The target was a DinB family protein from Micromonosporaceae.

Target sequence: MESAGLRRIYDELLAEVEAGGFGEPPHGQLTAEQIVAHLAANDELMSEATEAVLTGSPFAYYDLETIHRPQVDALVVDCGGLDGLATLLRATSQKLCALVDRLGPAADTPVDTHLREGFDLVVDDTLPWSRTLDLHARVHLPKHLAQLRVLRTPPGAPTVDRPTVDRSVGS

Starting binder sequence: MSEEDRRTVERAIRELEEALREGVNPNYEGSVRGLLQILREFLEKPGRVRANDVAFMRRMVRIVLRAVAASRR

Predicted starting complex, target first:
């Protein structure tokens, strides 16, 4: 498996973050800082899972979506804002992509996988690790890119006309 | 799932339920409820649950409950 698709979506995410200009989210939704912190924390878990696959000892994969808010909030504080979070995400995404490039046939390793959309368990199955990485590249990361874009106020545009979007995350 | 792991899961559920009864910072309520959902699923389908799964969730419960307690100060 190669990481070209992942690298492309991470480049888009980082460009969006570095452009700035994010407004307030709807009540109960994540800020731009929290979204980036979530992505960086998720990268670290996926890197651990990828290392376990590479060493032949995969663990059951549970996404962090609904259960790691305290870690997200700690990262926002520790990184000191959006610029520090962007630096962290660049590093965590590069680490993940480098590990993914090493997978080769190991990418087909079956992993017991539990993915949530909000509180709904939408994947509860044994999947090849490559499938979960593909869902991350094609579904999870693009969903968060869209969330960031919705939060950004275009120059001169009224913020009150922005349509409501579902900002729940899933993998 | 071993009997020891089952008791660990049941204890974690009681701790999370107690936290909800005492009141949880709204920012962390989702984390508490998400962990409850997963741990209850462990009890519903115990044959699929391994020791590593219980250990991981116990660590997550500790982290969330510490944050809940700290947010009350």
């Amino acid at each position: 498996m190669e990481s070209a698709g992942l690298r492309r979506i991470y480049d888009e995410l980082l460009a969006e973050v570095e452009a700035g200009g994010f407004g307030e989210p709807p009540h109960g939704q994540l800020t731009a800082e929290q979204i980036v912190a979530h992505l960086a924390a998720n990268d670290e878990l996926m890197s651990e899972a990828t290392e376990a696959v590479l060493t032949g000892s995969p663990f059951a994969y549970y996404d962090l979506e609904t259960i790691h808010r305290p870690q997200v909030d700690a990262l926002v504080v520790d990184c000191g804002g959006l610029d520090g979070l962007a630096t962290l995400l660049r590093a965590t995404s590069q680490k993940l992509c480098a590990l993914v490039d090493r997978l080769g046939p190991a990418a087909d390793t079956p992993v017991d996988t539990h993915l949530r959309e909000g509180f709904d368990l939408v994947v509860d199955d044994t999947l090849p690790w490559s499938r979960t990485l593909d869902l991350h590249a094609r579904v999870h990361l693009p969903k968060h890119l869209a969330q960031l874009r919705v939060l950004r106020t275009p120059p001169g545009a009224p913020t009150v006309d922005r349509p409501t979007v579902d900002r729940s995350v899933g993998s | 799932m071993s009997e020891e792991d089952r008791r660990t899961v049941e204890r974690a559920i009681r701790e999370l339920e107690e936290a909800l009864r005492e009141g949880v910072n709204p920012n962390y309520e989702g984390s508490v409820r998400g962990l409850l959902q997963i741990l209850r699923e462990f009890l519903e389908k115990p044959g699929r649950v391994r020791a590593n799964d219980v250990a991981f969730m116990r660590r997550m419960v500790r982290i969330v409950l510490r944050a809940v307690a700290a947010s009350r100060r």

All structures described here were computed, and every effect on binding is a prediction drawn from them rather than a measurement.

## Candidate 1: R48Y and V64I

The binder's loop residue R48 formed a salt bridge with target D124, while V64, in the binder's third helix, rested against target P70. Together, R48Y and V64I were predicted to be strongly deleterious, and the starting design remained the reference. No reliable binding pose emerged. Tyrosine cannot supply arginine's positive charge, and isoleucine may have crowded the proline, but either change could have been responsible.

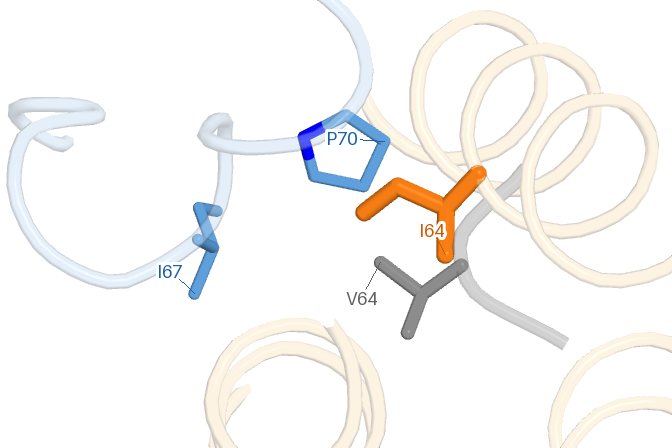
V64I beside target I67 and P70, with the old side chain in gray, the new one in orange and target residues in blue. In every panel, a dashed line is a polar contact in that particular model; a bond that most other predictions lack is treated as absent in the text.

## Candidate 2: N27T and Y28T

In the binder's second helix, N27 and Y28 both lay against target R69, and Y28 also contacted P70 and hydrogen-bonded to D73. With threonine at both positions, the candidate was a much poorer predicted binder and could not be placed on the target with confidence. Threonine lacks the broad face and reach of tyrosine, and its branched side chain is also less suited to a helix. Either cost might explain the result.

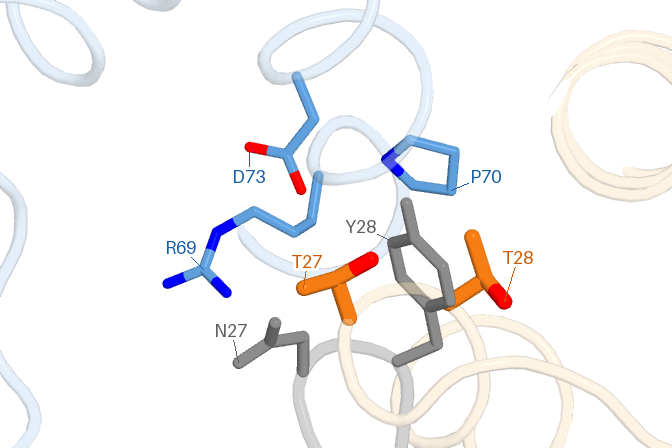
N27T and Y28T near target R69, P70 and D73.

## Candidate 3: I63H

I63, in the binder's third helix, leaned on target Q71. When histidine took its place, the modelled interface deteriorated sharply. H63 nevertheless kept that contact and added a hydrogen bond to the Q71 backbone. Binder R50 also gained a bond to the backbone of target P58, and binder D53 met target A60. These gains did not explain the outcome, though the site may have preferred a nonpolar side chain.

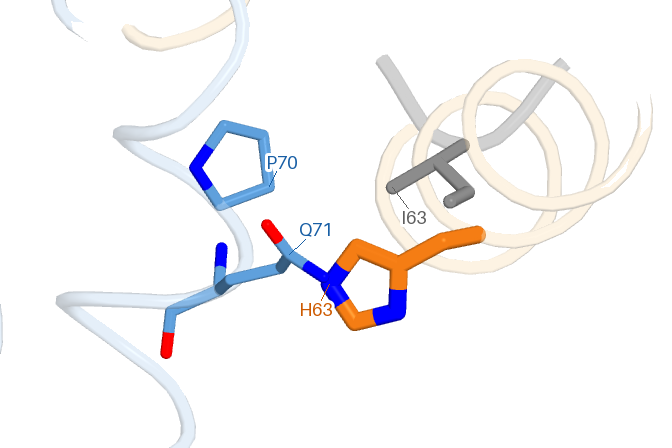
I63H beside target P70 and Q71.

## Candidate 4: Q37V and F56P

Q37, in the binder's second helix, hydrogen-bonded to target R116 and to the backbone of F119, against which it also packed. F56, early in the third helix, only grazed target Y62 and L64. Q37V with F56P was predicted to be highly beneficial, and this candidate became the reference.

V37 retained just a faint contact with R116, whereas P56 settled against target F59. Binder N52 gained a hydrogen bond to the backbone of target S57. Binder S31 exchanged a bond to the backbone of target T66 for one to that of I67, and also met P70. Proline packs well on aromatic rings and can be tolerated near the start of a helix, so the pair may have let the binder sit more snugly along the target's loop. Neither change was tested alone.

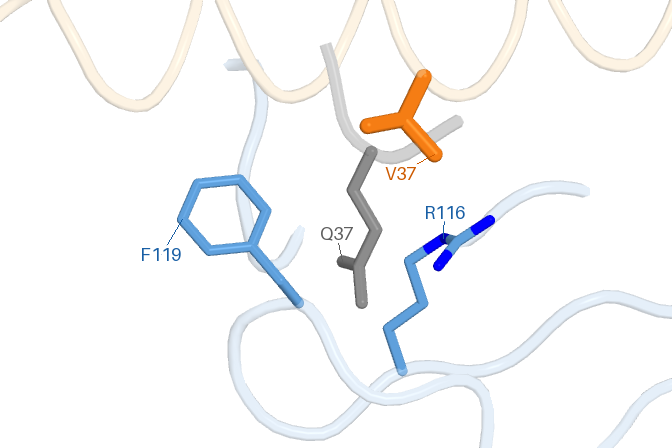
Q37V near target R116 and F119.

## Candidate 5: Y28F and R59Q

Binder Y28 covered target R69, P70 and D73 and hydrogen-bonded to the last of these, while R59, in the third helix, formed a salt bridge with target E48. By the model, the candidate carrying Y28F and R59Q was far less likely to bind. It had no dependable pose. One change removed a hydroxyl and the other a positive charge, so the loss of either link to an acidic target residue may have mattered.

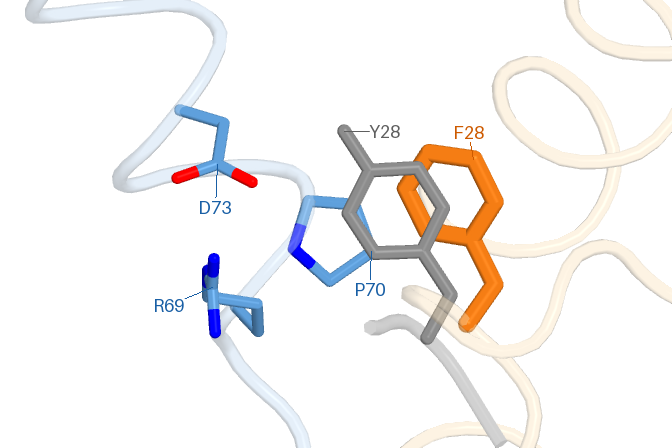
Y28F beside target R69, P70 and D73.

## Candidate 6: L35V and R50M

L35, in the binder's second helix, packed against target I67, and the binder's loop residue R50 hydrogen-bonded to the backbone of target P58. Combining L35V with R50M made the modelled interface much worse. V35 still reached I67, but M50 found no stable partner, and binder V64 came away from target P70. Methionine cannot reproduce arginine's side-chain hydrogen bonds, and the shorter valine may have supported the helices less well.

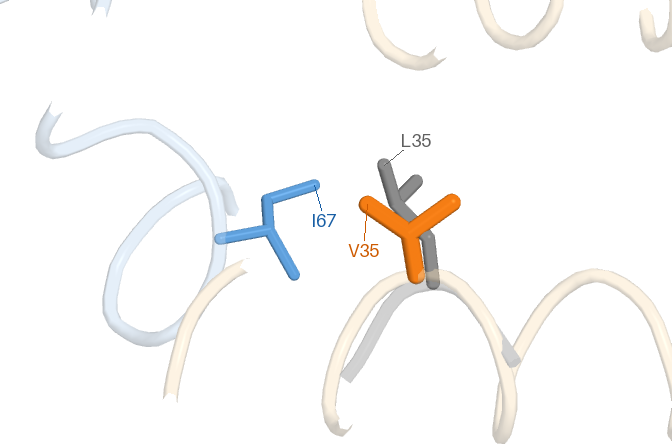
L35V beside target I67.

## Candidate 7: L35T

The binder's L35, with its contact to target I67, was next changed on its own, to threonine. The predicted effect was severely deleterious. T35 scarcely reached I67, and the third helix lost contacts too: binder M57 with target Y62, M60 with H68, and V64 with P70. Valine and threonine are both shorter than leucine and branch close to the backbone. The two candidates suggested that leucine's shape and nonpolar bulk helped position the neighbouring helix as well as cover I67.

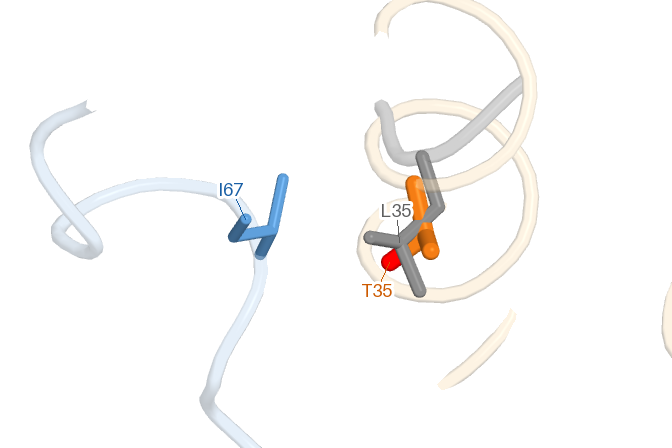
L35T beside target I67.

## Candidate 8: D53E and A67I

At the start of the binder's third helix, D53 lay against target A60 and hydrogen-bonded to its backbone. Farther along, binder A67 touched target P70. D53E and A67I gave a markedly poorer predicted binder. E53 stayed against A60 without the hydrogen bond, I67 of the binder reached target P70 and A74, and binder R50 gained a salt bridge with target D112. Binder I38, however, parted from target I67. One or both larger side chains may have displaced the binder.

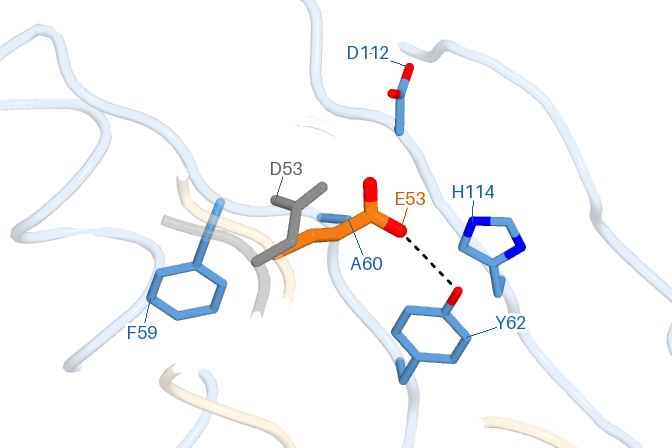
D53E among target F59, A60, Y62, D112 and H114.

## Candidate 9: R50I and P56Y

Binder R50 bonded to the backbone of target P58, and binder P56 sat against target F59. The modelled interface deteriorated greatly with R50I and P56Y. I50 made no lasting contact, and Y56 packed against target L45 and L64 instead of F59. Binder S31 regained its bond to target T66, but binder I38, N52 and D53 lost contacts with target I67, S57 and A60, respectively. Restoring a large ring at position 56 may have undone the earlier fit, although the loss of arginine could also have contributed.

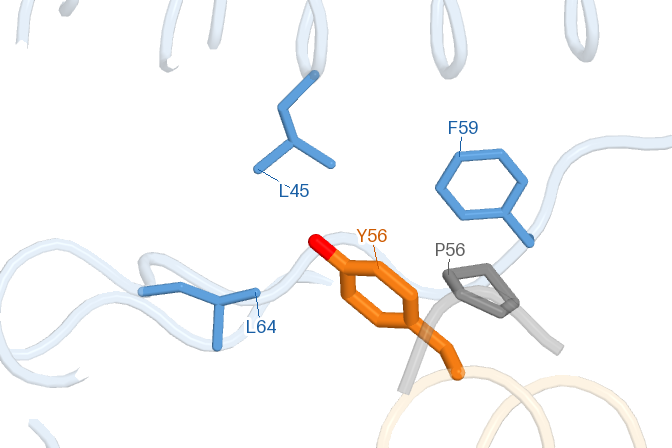
P56Y among target L45, F59 and L64.

## Candidate 10: M57I

M57, in the binder's third helix, rested on the ring of target Y62. Replacing it with isoleucine was predicted to be beneficial, and the new reference carried M57I along with Q37V and F56P. I57 had the same partner, so the contacts alone did not account for the gain. Isoleucine is less flexible than methionine and may have offered the ring a firmer nonpolar surface.

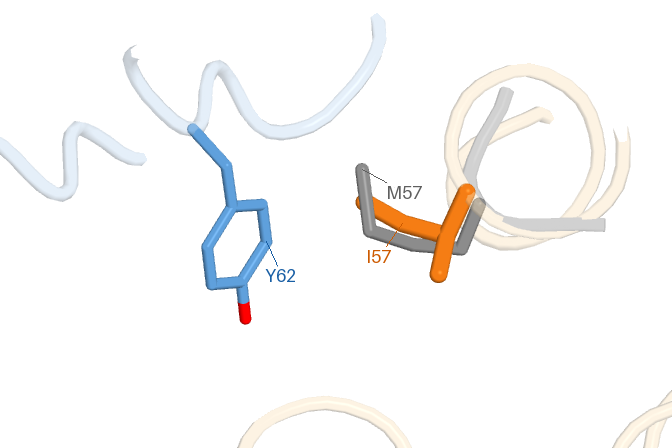
M57I beside target Y62.

## Candidate 11: M60D

Binder M60 extended from the third helix to target I67 and H68. With aspartate there, the candidate was less likely to bind, by the model, and the reference stood. D60 had no consistent contact with the target, although binder R33 picked up one with target F119. A short, charged side chain was probably unable to replace methionine's long nonpolar surface.

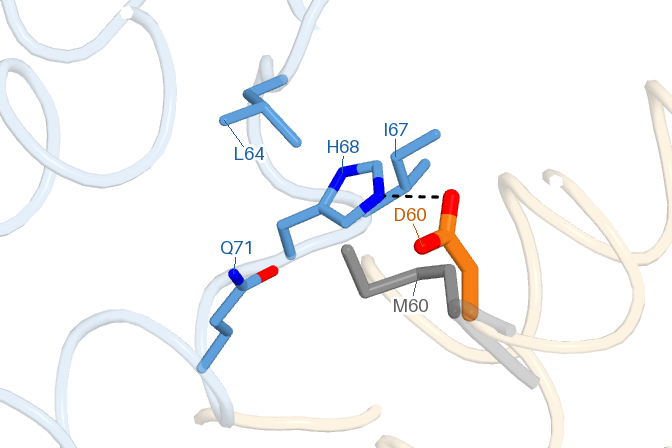
M60D near target L64, I67, H68 and Q71.

## Candidate 12: G34D and F42L

In the binder's second helix, G34 brushed target I67 and F119, and F42 packed against target Y62. The combination of G34D and F42L was strongly deleterious in the prediction, leaving no trustworthy pose. Aspartate may have put bulk and charge into a tight nonpolar gap, while leucine gave up an aromatic partner for Y62. Their effects could not be separated.

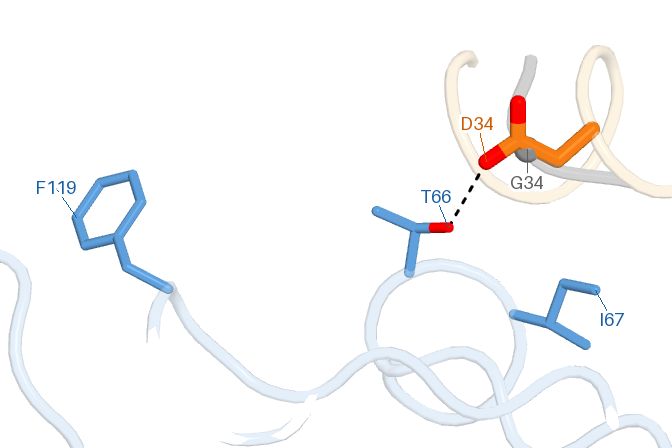
G34D near target T66, I67 and F119.

## Candidate 13: M60E and A67F

Binder M60 contacted target I67 and H68, and binder A67 contacted target P70. Introducing M60E and A67F produced a far poorer predicted binder. E60 turned to target L64 and hydrogen-bonded to Q71, while F67 spread over target P70 and A74. Binder I38 lost target I67, and binder V64 lost P70. As in candidate 8, a larger residue at binder position 67 reached farther without a net benefit, but in both cases a second change shared the possible blame.

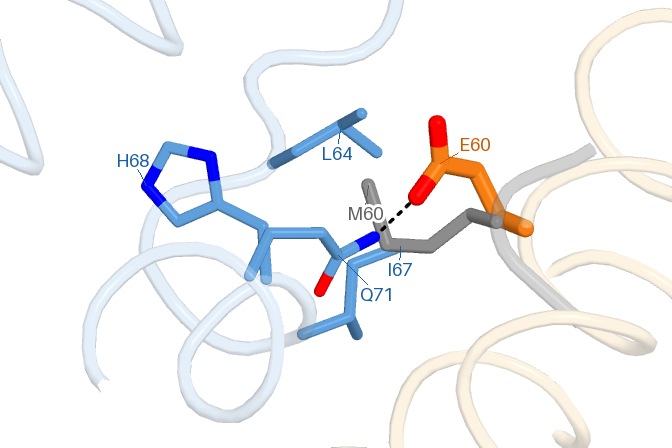
M60E near target L64, I67, H68 and Q71.

## Candidate 14: I63S

The binder's I63, lying against target Q71, was changed to serine. The modelled interface deteriorated. S63 still touched Q71, but binder I38 and M60 both lost contact with target I67. Since the larger histidine had also fared poorly, size alone seemed an unlikely explanation. Isoleucine's nonpolar shape may have helped keep the surrounding residues in place.

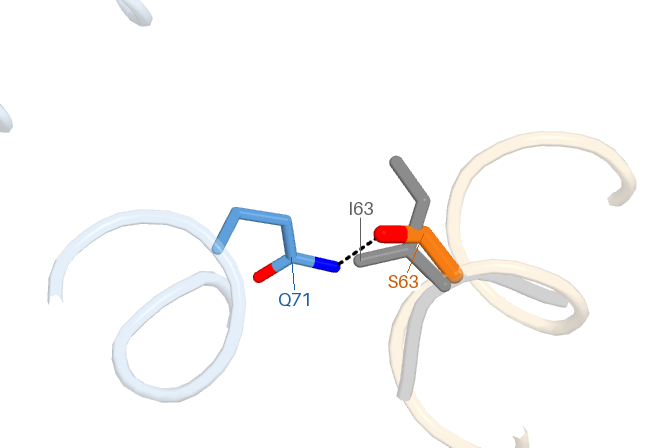
I63S beside target Q71.

## Candidate 15: D53M

Binder D53 packed on target A60 and accepted a hydrogen bond from its backbone. By the model, D53M made binding much less likely. M53 contacted target A60 and Y62 but lacked that bond. Binder R50 gained a salt bridge with target D112, and binder N52 switched its backbone partner from target S57 to P58. Meanwhile, binder P56 left target F59 and binder I38 left target I67. Glutamate had also lost the A60 bond despite keeping the charge, suggesting that aspartate's short reach mattered as well as its chemistry.

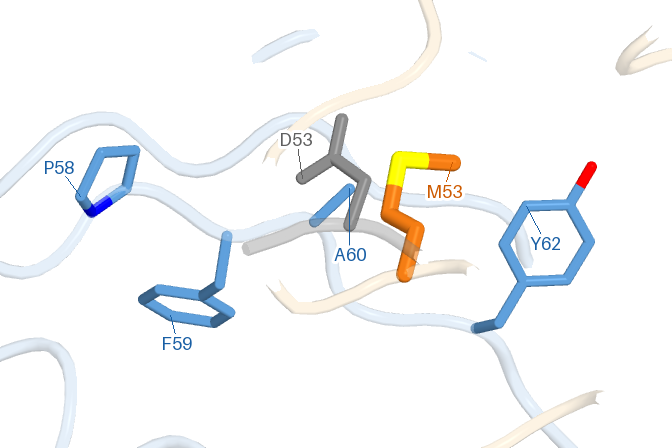
D53M among target P58, F59, A60 and Y62.

## Candidate 16: Y28F and I63K

Binder Y28 lay across target R69, P70 and D73 with its hydroxyl bonded to D73, and binder I63 met target Q71. Y28F with I63K was predicted to be highly deleterious. The model could not settle on a pose, as with every candidate that replaced Y28. This pointed to a role for the tyrosine hydroxyl without proving one, since polar replacements for I63 had been unfavorable even on their own.

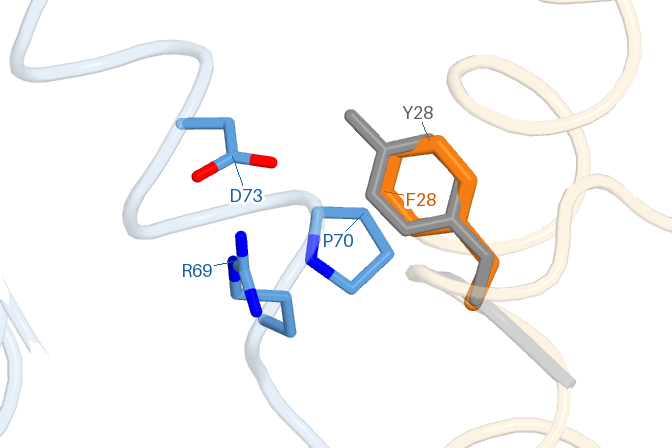
Y28F near target R69, P70 and D73, with the variant laid onto the earlier design's pose.

## Candidate 17: N27Q and M60V

Binder N27 now made only glancing contact with target R69, whereas binder M60 packed against target I67 and H68. With N27Q and M60V, the modelled interface became substantially worse. Q27 merely skimmed R69 and D73, and V60 kept target I67 but not H68. Valine preserved the nonpolar character and probably lacked the necessary length, though an effect of N27Q could not be excluded.

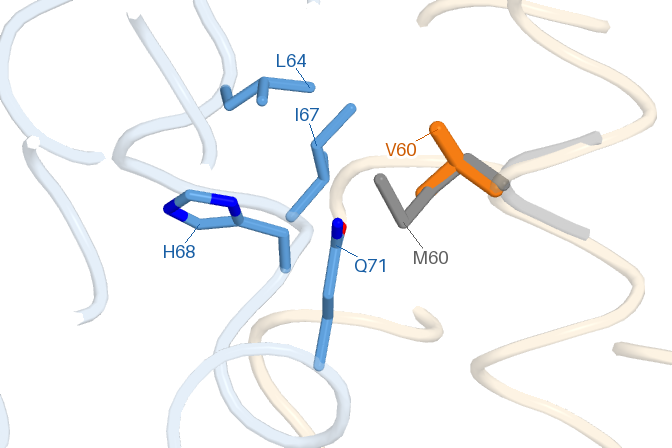
M60V near target L64, I67, H68 and Q71.

## Candidate 18: M60Q

Binder M60, spanning target I67 and H68, was replaced by glutamine, a polar residue of similar length. The result was a much poorer predicted binder. Q60 packed against I67 and hydrogen-bonded to its backbone and to target Q71, but it did not retain H68. Binder S31 also lost its packing on target P70, and binder I38 on target I67. None of the replacements at position 60 kept the H68 contact, suggesting that length and nonpolar character were needed together.

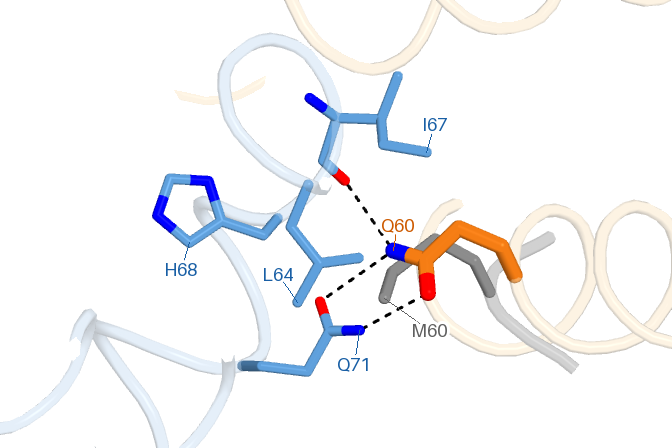
M60Q near target L64, I67, H68 and Q71.

## What the predictions favored

Candidate 10, carrying Q37V, F56P and M57I, was the best design overall. It was a far better predicted binder than the starting design, and its interface was modelled with confidence.

Final binder sequence: MSEEDRRTVERAIRELEEALREGVNPNYEGSVRGLLVILREFLEKPGRVRANDVAPIRRMVRIVLRAVAASRR

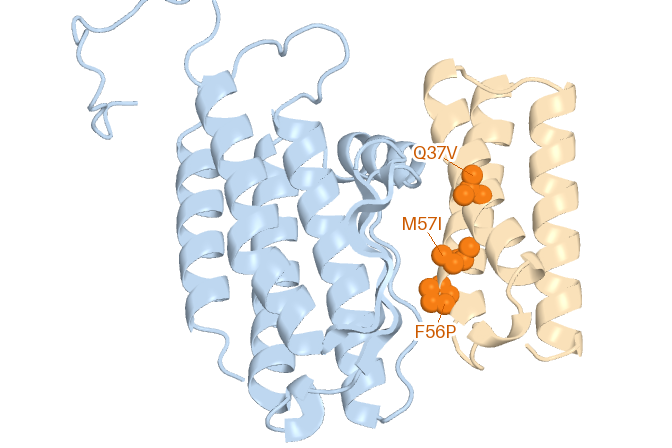
The final complex, with the target in pale blue, the binder in pale orange and the side chains that differ from the start as orange spheres.

The predictions favored close nonpolar packing along the target's surface from F59 to Q71. Target I67 was covered by binder S31, L35, I38 and M60, with leucine preferred at 35 and the long, nonpolar methionine at 60. Target Y62 met binder I38, F42 and I57, the last an improvement over methionine. Isoleucine at binder position 63 suited target Q71, while the small V64 and A67 lay against P70. Proline at binder position 56 met target F59, although its benefit was seen only together with valine at 37.

Polar contacts surrounded this packing. The evidence was most direct for a short aspartate at binder position 53, bonded to the backbone of target A60. Binder S31 and N52 also bonded to the target's backbone. Paired changes gave more tentative support to tyrosine at binder position 28 for target D73, and to arginines at 48 for target D112 and D124 and at 59 for target E48.

The predictions argued against shortening binder L35 or M60, lengthening D53, and placing polar side chains at 35, 60 or 63. Less certainly, they discouraged added bulk at 34, 56 and 67. Above all, they favored preserving the fit around target I67, since new hydrogen bonds and salt bridges repeatedly failed to compensate when that packing loosened.